# A nanobody at the helix and loops of a RES family phosphorylase

A tryptophan stood out in the site, a large aromatic residue in a helix otherwise rich in small alanines. Loops bearing both acidic and basic side chains lay alongside. The target was a RES family NAD+ phosphorylase from Microbacteriaceae, possibly a single domain of it, and the binder was a nanobody. Nothing was tested at the bench: every structure and every change in binding came from a model's predictions.

Target sequence: MPGQDLSGFPTEVLHEGRNVHRSHHPDFDPCFFNGTPDSRFNLTDGRGTCYVADDIVTAVREKLREHVLGQGIVPAGFANSFVVSTIRIDRSFTCADVGSPDSLPHKVTRMLATMDDYEVPQRWAATFDAAGFEGIRYGSSYTNGPDTAWALFGDEGERRFGEEIESLPGAAACSGAGIEVYGLPHSDELETI

Starting nanobody: QVQLVESGGGLVQAGGSLRLSCAASGSIFSINSMGWYRQAPGKERELVAAIYPNGRIEYADSVKGRFTISRDNAKNTVYLQMNSLKPEDTAVYYCNFKLIDISDSGPSIDDYWGKGTPVTVSS

A model of the two together, with the target as the first chain:
Amino acid sequence: MPGQDLSGFPTEVLHEGRNVHRSHHPDFDPCFFNGTPDSRFNLTDGRGTCYVADDIVTAVREKLREHVLGQGIVPAGFANSFVVSTIRIDRSFTCADVGSPDSLPHKVTRMLATMDDYEVPQRWAATFDAAGFEGIRYGSSYTNGPDTAWALFGDEGERRFGEEIESLPGAAACSGAGIEVYGLPHSDELETI
Amino acid sequence: QVQLVESGGGLVQAGGSLRLSCAASGSIFSINSMGWYRQAPGKERELVAAIYPNGRIEYADSVKGRFTISRDNAKNTVYLQMNSLKPEDTAVYYCNFKLIDISDSGPSIDDYWGKGTPVTVSS
């Protein structure tokens, strides 16, 4: 069977010097490449994937996707479990753009980023990595503004690709994204000290 | 079926040079990713260098500036020029070709590996 060449696949470059944002556990470095198969585009076998977003709102929405209640609220316990770091990247990443309409001739659709099954998206991630892409650009622009995220590829573990220049508590990032944080104690009428 | 044959390994003094070659035989219709890996005794196999169909070249940090990967598409051959060799470069070197097949059920990767060529760098 003949091999296939993805060199014509639509690309987008995440340029050096840009700010990207990641929701992550506060005890860990934001530049961490996860090599377990527990997320949609994760690589394995000594490789890993680090997810970042073009803006803080997208980073929050990606973190909250299945946890946001239908009225734009989230429990305080969950909102306080993460931070949103801003990273100024120190190198460019040439990514496969799976949100592009031009990906359809390669049998790739935007469903890759939303489907429940992770096996097919993970096989695509490994295929893009094997073809020399340094990540996947996914998400789409729609009525509420751009929703662009990046799954960056690297060797598994902590691998710095930029400088952390800011970190927001998850509750503050949620509020800035227009998401109400619910479930605070009634004591002191929610007065912050 | 694709078979890969490495050559050019051997014993060399530190600071010396070697040039590895890997030629593919069998039914090859297109070349995808090509690379070199190495494995020292008791260690995991690690990437040394890769050349991708989009033209991007990747090197392990430990070999940047000393090793150069290149390819000859007419001969289905990949090369690794190794300069300024160090004792820590001692390993068995394997070439790797990857073929990508895309079907309605998703993509798959066919890995082809050479049998390896030993490189020993003495002090």

Residues were numbered sequentially along each chain, without an antibody numbering scheme. At the outset, the binder's CDR3 loop lay against the target's Arg123, Trp124 and Thr127. CDR2 covered the end of that helix, from Ala130 to Gly132, and reached Glu134, while CDR1 touched the target's amino terminus. Each mutant was made from, and compared with, the best design up to that point, called the current lead.

## Beside the target's amino terminus

With aspartate in place of the binder's Ile31, predicted binding was much stronger. The isoleucine had made no steady contact, whereas Asp31 lay against the target's Asp5, a pairing of like charges that hardly explained the gain. Elsewhere, the binder's Asn54 gained hydrogen bonds to the backbone of the target's Ala131 and Gly132, while the binder's Ile100 let go of Gln4 and Thr127. The benefit may therefore have come from a shift in how the nanobody sat. This mutant became the current lead.

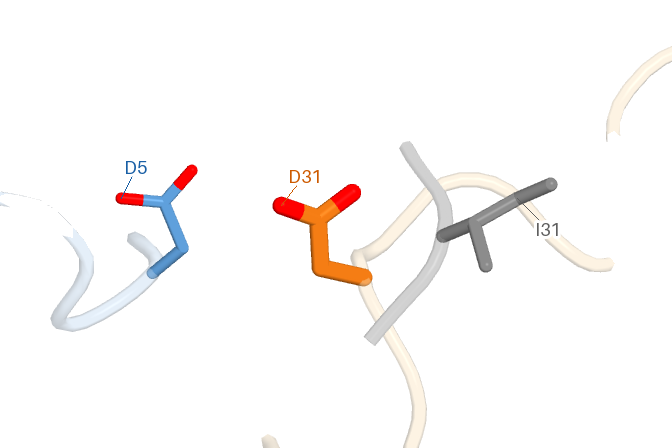
Aspartate in place of Ile31 near the target's Asp5, with the old side chain in gray, the new one in orange and target residues in blue. Each close-up shows one of several predicted models, with close polar atoms joined by dashes; the discussion ignores those that don't recur across predictions.

Isoleucine in place of Asp101, in CDR3, made the nanobody more likely to bind, by the model. The aspartate had only grazed the target's Met1, Pro2 and Gly3, and the isoleucine found no lasting partner, so the contacts left the improvement unexplained. The edit joined Asp31 in the current lead.

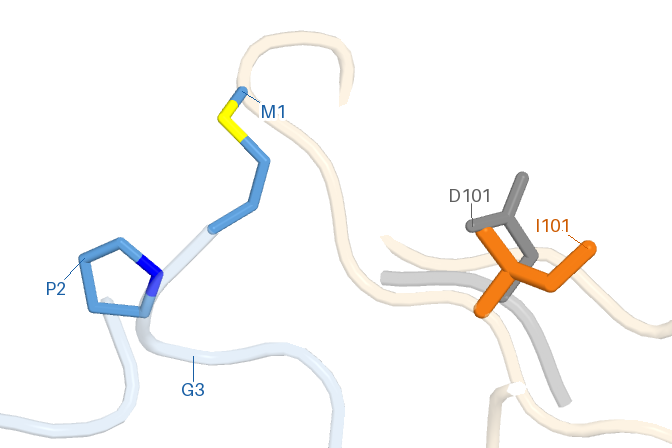
Isoleucine in place of Asp101, with the target's Met1, Pro2 and Gly3.

## The helix face and its flanks

The mutant with lysine in place of Ile109 was far less likely to bind, by the model. The binder's isoleucine had rested on the target's Ala126 and Ala130; with lysine, the nanobody could not be placed reliably. Alanine methyl groups offer nothing to offset a charge, which probably made this patch a poor home for lysine. Ile109 stayed.

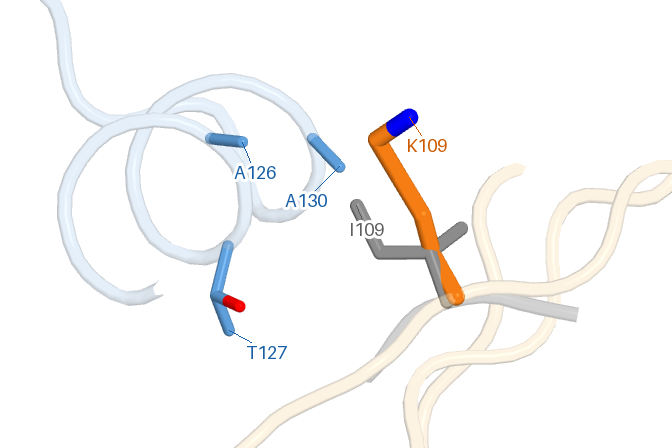
Lysine in place of Ile109, with the target's Ala126, Thr127 and Ala130.

Lysine in place of Arg56, in CDR2, weakened predicted binding. Like the arginine, it formed a salt bridge with the target's Glu134, and it also touched Gly132. Positive charge alone was apparently not enough, perhaps because arginine's flat guanidinium group offers more hydrogen-bond donors and a longer reach. The current lead kept arginine.

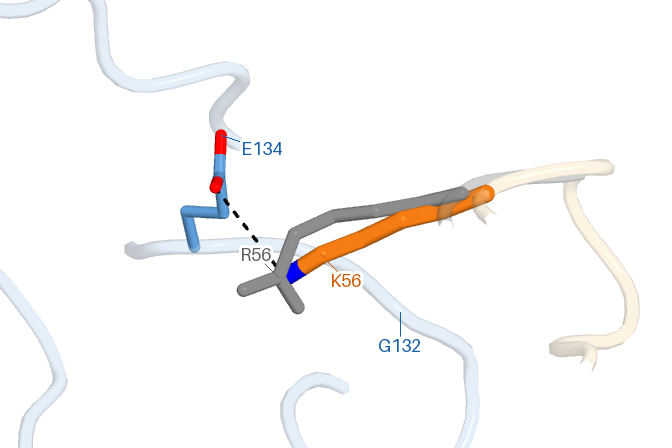
Lysine in place of Arg56, with the target's Gly132 and Glu134.

Predicted binding was weaker with isoleucine in place of the binder's Phe29. Neither side chain held a steady contact, Phe29 having lost its starting position against the target's Met1 and Pro2. Small changes elsewhere, including the binder's Ile100 leaving Ala130, gave no clear explanation. The ring may have helped shape CDR1, and it was retained.

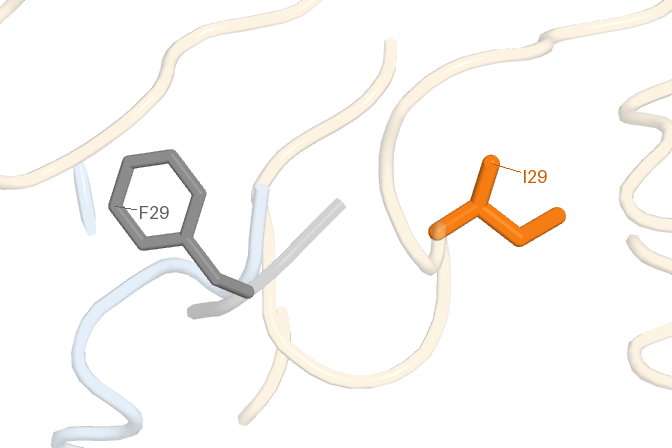
Isoleucine in place of Phe29, with the old binder laid onto the new pose and no target residue near enough to draw.

## CDR3 against Trp124

Phenylalanine in place of the binder's Pro107 left predicted binding much weaker. The proline had nestled against the target's Arg123, Trp124 and Thr127, with its backbone hydrogen-bonded to Arg123. The mutant had no dependable binding arrangement. Proline is compact and restricts the backbone, so a large aromatic replacement could have both crowded the helix and loosened the loop. The edit was dropped.

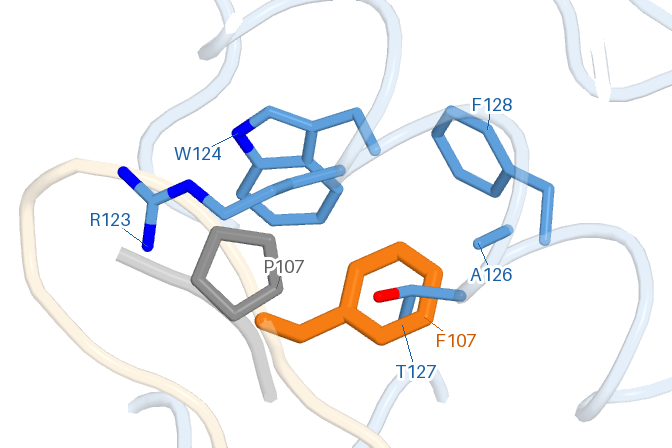
Phenylalanine in place of Pro107, laid onto the earlier design's pose, with the target's Arg123, Trp124, Thr127 and their neighbors.

A double mutant, with methionine in place of Ile102 and tryptophan in place of Pro107, was much less likely to bind, by the model. The binder's Ile102 had bridged the target's Trp124 and the stretch from Gln4 to Leu6, so both edits affected residues touching the tryptophan. Again no trustworthy pose emerged. The result fitted an intolerance of bulk at binder position 107, although this mutant could not separate the edits. Neither was kept.

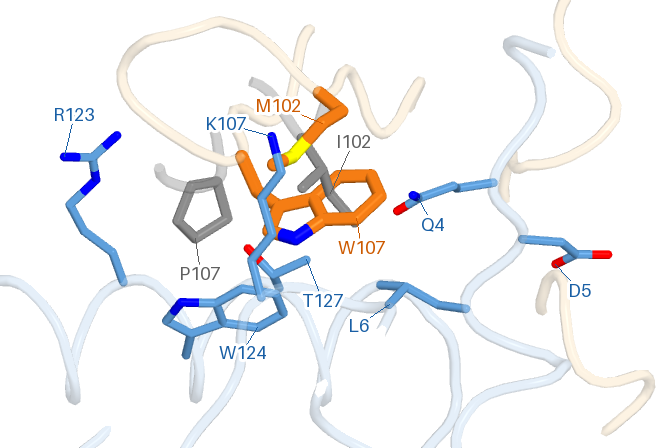
Tryptophan in place of Pro107 and methionine in place of Ile102, with the target's Gln4, Asp5, Leu6, Arg123, Trp124 and Thr127 among the residues drawn.

## The Glu134 edge and the aliphatic contacts

Tryptophan in place of the binder's Arg56 gave weaker predicted binding. The indole lay against the target's Thr94, Gly132 and Phe133, but the salt bridge to Glu134 was gone, as was the hold of the binder's Asn54 on Gly132. The new packing seemed not to repay the lost polar contacts, and arginine remained.

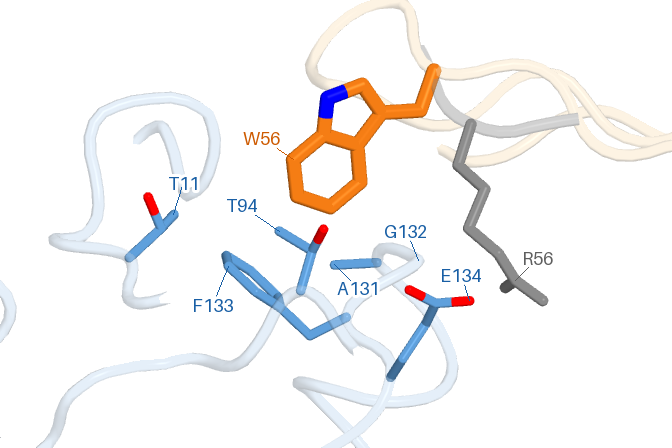
Tryptophan in place of Arg56, with the target's Thr94, Gly132, Phe133, Glu134 and nearby residues.

When isoleucine in place of Arg56 was combined with valine in place of Ile109, predicted binding became far weaker. The binder's Ile56 made no steady contact, and Asn54 again lost the target's Gly132. Val109 touched Thr127 and Ala130, where isoleucine had touched Ala126 and Ala130. The other mutants at position 56 made the missing arginine a plausible cause, but valine's share was unknown. The current lead was unchanged.

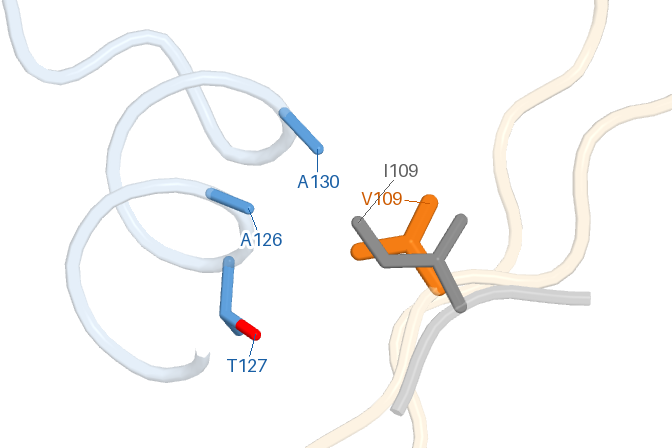
Valine in place of Ile109, one of this mutant's two edits, with the target's Ala126, Thr127 and Ala130.

On its own, methionine in place of the binder's Ile102 left predicted binding about the same. It kept the contacts with the target's Gln4 and Trp124 and gave up Asp5 and Leu6, while the binder's Ile100 regained Thr127. Either nonpolar side chain seemed adequate here, which pointed to Trp107 as the main liability in the earlier double mutant. The current lead retained Ile102.

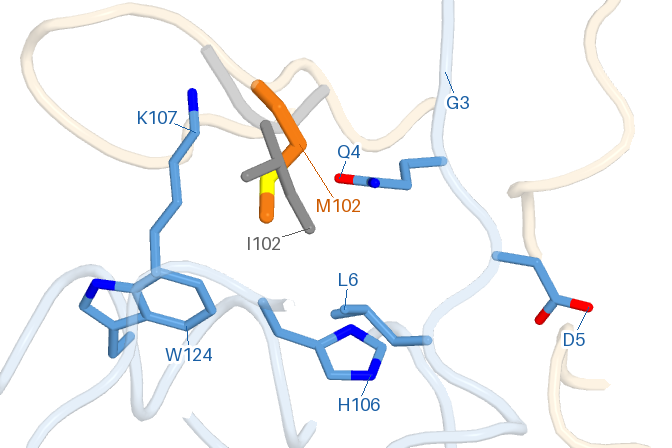
Methionine in place of Ile102, with the target's Gln4, Asp5, Leu6, Trp124 and surrounding residues.

A mutant carrying isoleucine in place of Asp31 and valine in place of Ile109 was less likely to bind, by the model. Restoring the binder's original Ile31 removed the contact with the target's Asp5, and Val109 again sat on Thr127 and Ala130. The decline agreed with the earlier preference for Asp31, though valine's effect was not isolated. This mutant was set aside.

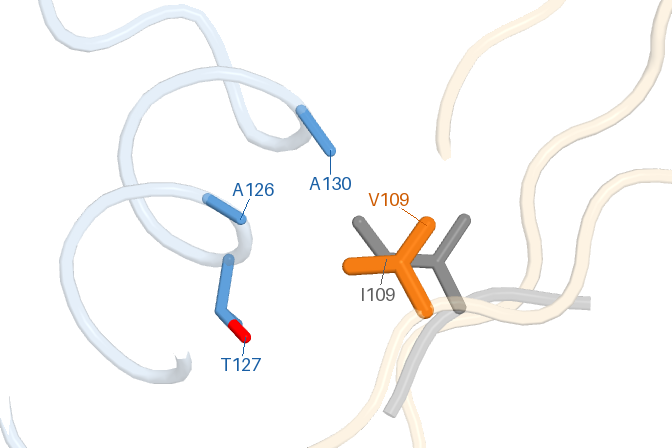
Valine in place of Ile109 in the mutant that also carried Ile31, with the target's Ala126, Thr127 and Ala130.

## CDR2 over the end of the helix

Predicted binding was essentially unchanged by phenylalanine in place of the binder's Tyr52. Both rings covered the target's Ala130, Ala131 and Gly132, and the only loss was between the binder's Ile102 and Gln4. The hydroxyl group thus appeared dispensable. With nothing gained, the current lead kept tyrosine.

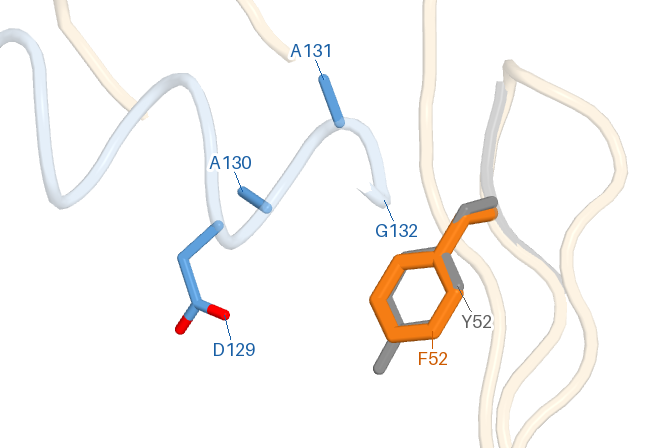
Phenylalanine in place of Tyr52, with the target's Asp129, Ala130, Ala131 and Gly132.

Glutamine in place of Tyr52 made the nanobody far less likely to bind, by the model. Where the ring had lain across the target's alanines and glycine, the mutant yielded no convincing placement. Such small residues leave a shallow surface of methyl groups and backbone, which a flexible polar side chain probably covered poorly. The edit was discarded.

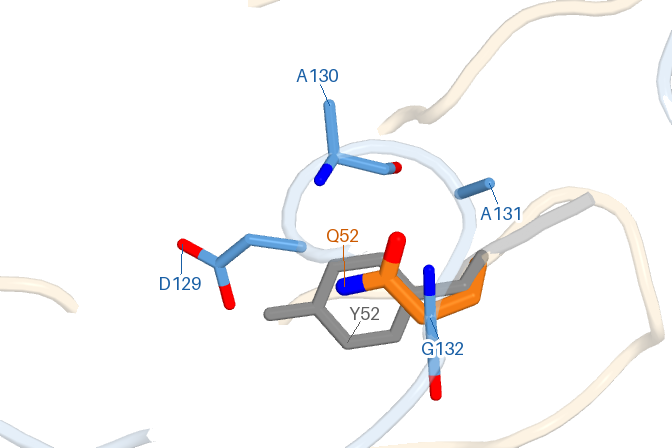
Glutamine in place of Tyr52, laid onto the earlier design's pose, with the target's Asp129 through Gly132.

With tryptophan in place of Tyr52, predicted binding was much weaker. The indole touched the same target residues, Ala130, Ala131 and Gly132, so the contacts did not account for the drop. Its larger outline may have fitted less comfortably than a six-membered ring. Tyrosine stayed.

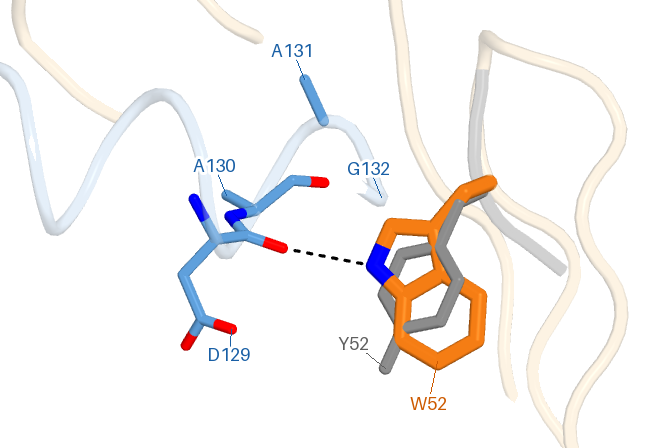
Tryptophan in place of Tyr52, with the target's Asp129 through Gly132.

The mutant with leucine in place of Tyr52 had far weaker predicted binding. Of the tyrosine's target partners, leucine reached only Gly132. The binder's Arg56 lost its salt bridge to Glu134 and Ile109 left Ala126, though Asp31 gained a hydrogen bond to the backbone of Leu6. Leucine was not adopted. Taken together, the mutants at position 52 suggested a need for a flat ring of the right size, beyond mere hydrophobicity.

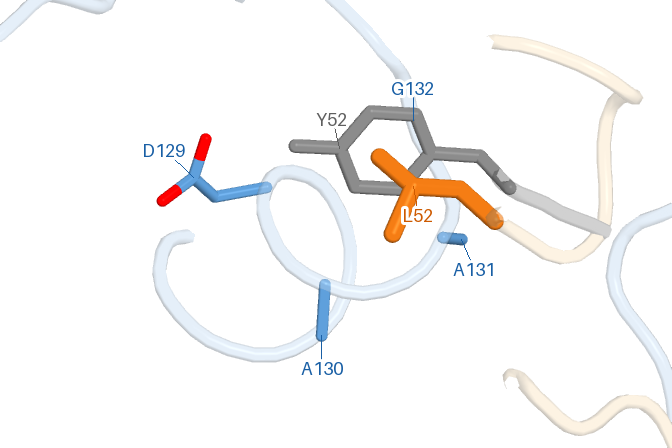
Leucine in place of Tyr52, with the target's Asp129 through Gly132.

## Around Ala130 and Ala131

Alanine in place of Pro53, together with valine in place of Ile109, strengthened predicted binding. The binder's Ala53 kept the proline's contact with the target's Ala131 and added a backbone-to-backbone hydrogen bond to it, plausibly because alanine has the amide hydrogen that proline lacks. Val109 lay on Thr127 and Ala130. The binder's Asn54 also settled against Ala131 and Phe133, and Ser33 regained a hydrogen bond to the Ala130 backbone. Neither edit was tested alone, so the credit belonged to the pair, and both entered the current lead.

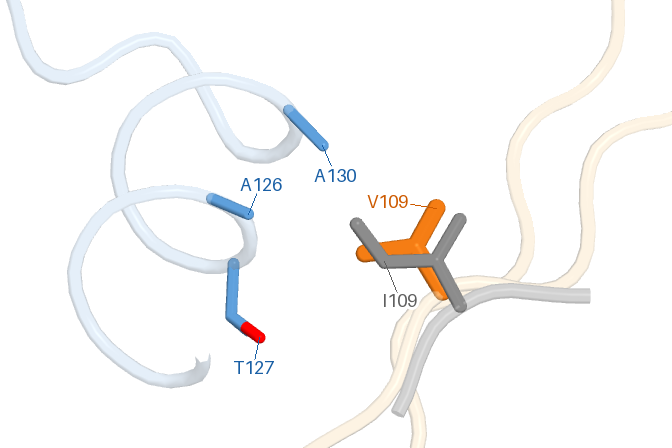
Valine in place of Ile109 in the mutant that also carried Ala53, with the target's Ala126, Thr127 and Ala130.

Tryptophan in place of the binder's Ser33 produced a mutant much less likely to bind, by the model. The serine had hydrogen-bonded to the backbone of the target's Ala130, which the tryptophan merely brushed. The binder's Ala53 lost its backbone bond to Ala131, Asn54 left Phe133 and Lys98 left Ala130, although Asn54 gained a bond to Ala131. The bulky ring probably disturbed the close fit around the helix end. Serine was kept.

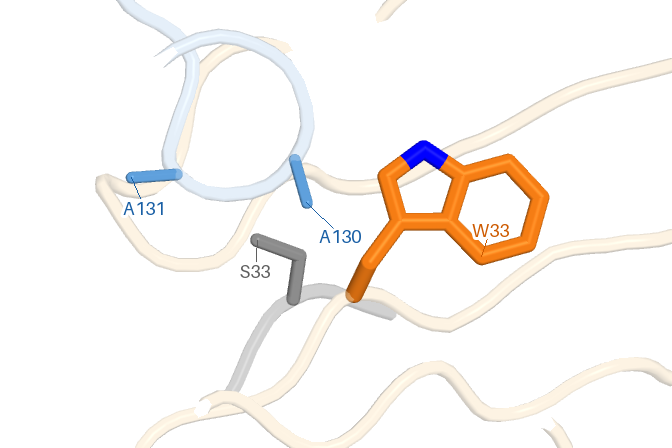
Tryptophan in place of Ser33, with the target's Ala130 and Ala131.

## The whole interface

The best design overall carried Asp31, Ala53, Ile101 and Val109. Its predicted binding was much stronger than that of the starting nanobody, and its interface was modelled with confidence.

Final nanobody: QVQLVESGGGLVQAGGSLRLSCAASGSIFSDNSMGWYRQAPGKERELVAAIYANGRIEYADSVKGRFTISRDNAKNTVYLQMNSLKPEDTAVYYCNFKLIIISDSGPSVDDYWGKGTPVTVSS

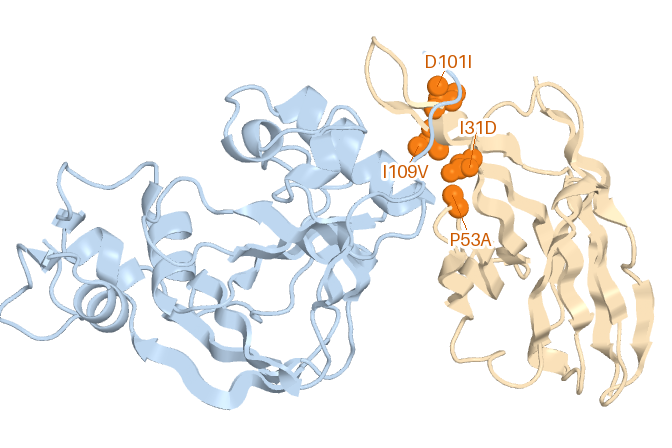
The final complex, with the target in pale blue, the binder in pale orange and the side chains that differ from the start as orange spheres.

The predictions favored a binder that fitted closely around the target's helix end, from Ala130 to Gly132. That meant tyrosine or phenylalanine at binder position 52, a small serine at 33, and hydrogen bonds from Ala53 and Asn54 to the target's backbone. At 56, arginine facing Glu134 was preferred even to lysine.

Along the helix, the model favored compact or aliphatic binder residues: proline at 107 against Arg123 and Trp124, isoleucine or methionine at 102, and isoleucine or, in company with Ala53, valine at 109. The binder's Ile100 packing and its Asp104 salt bridge to the target's Lys107 also contributed contacts, but were never varied. Phe29, Asp31 and Ile101 were favored for reasons their own contacts did not reveal.

The changes to avoid, by these predictions, were large aromatics at binder positions 33 and 107, lysine against the alanines at 109, replacement of Arg56, and glutamine, leucine or tryptophan at 52.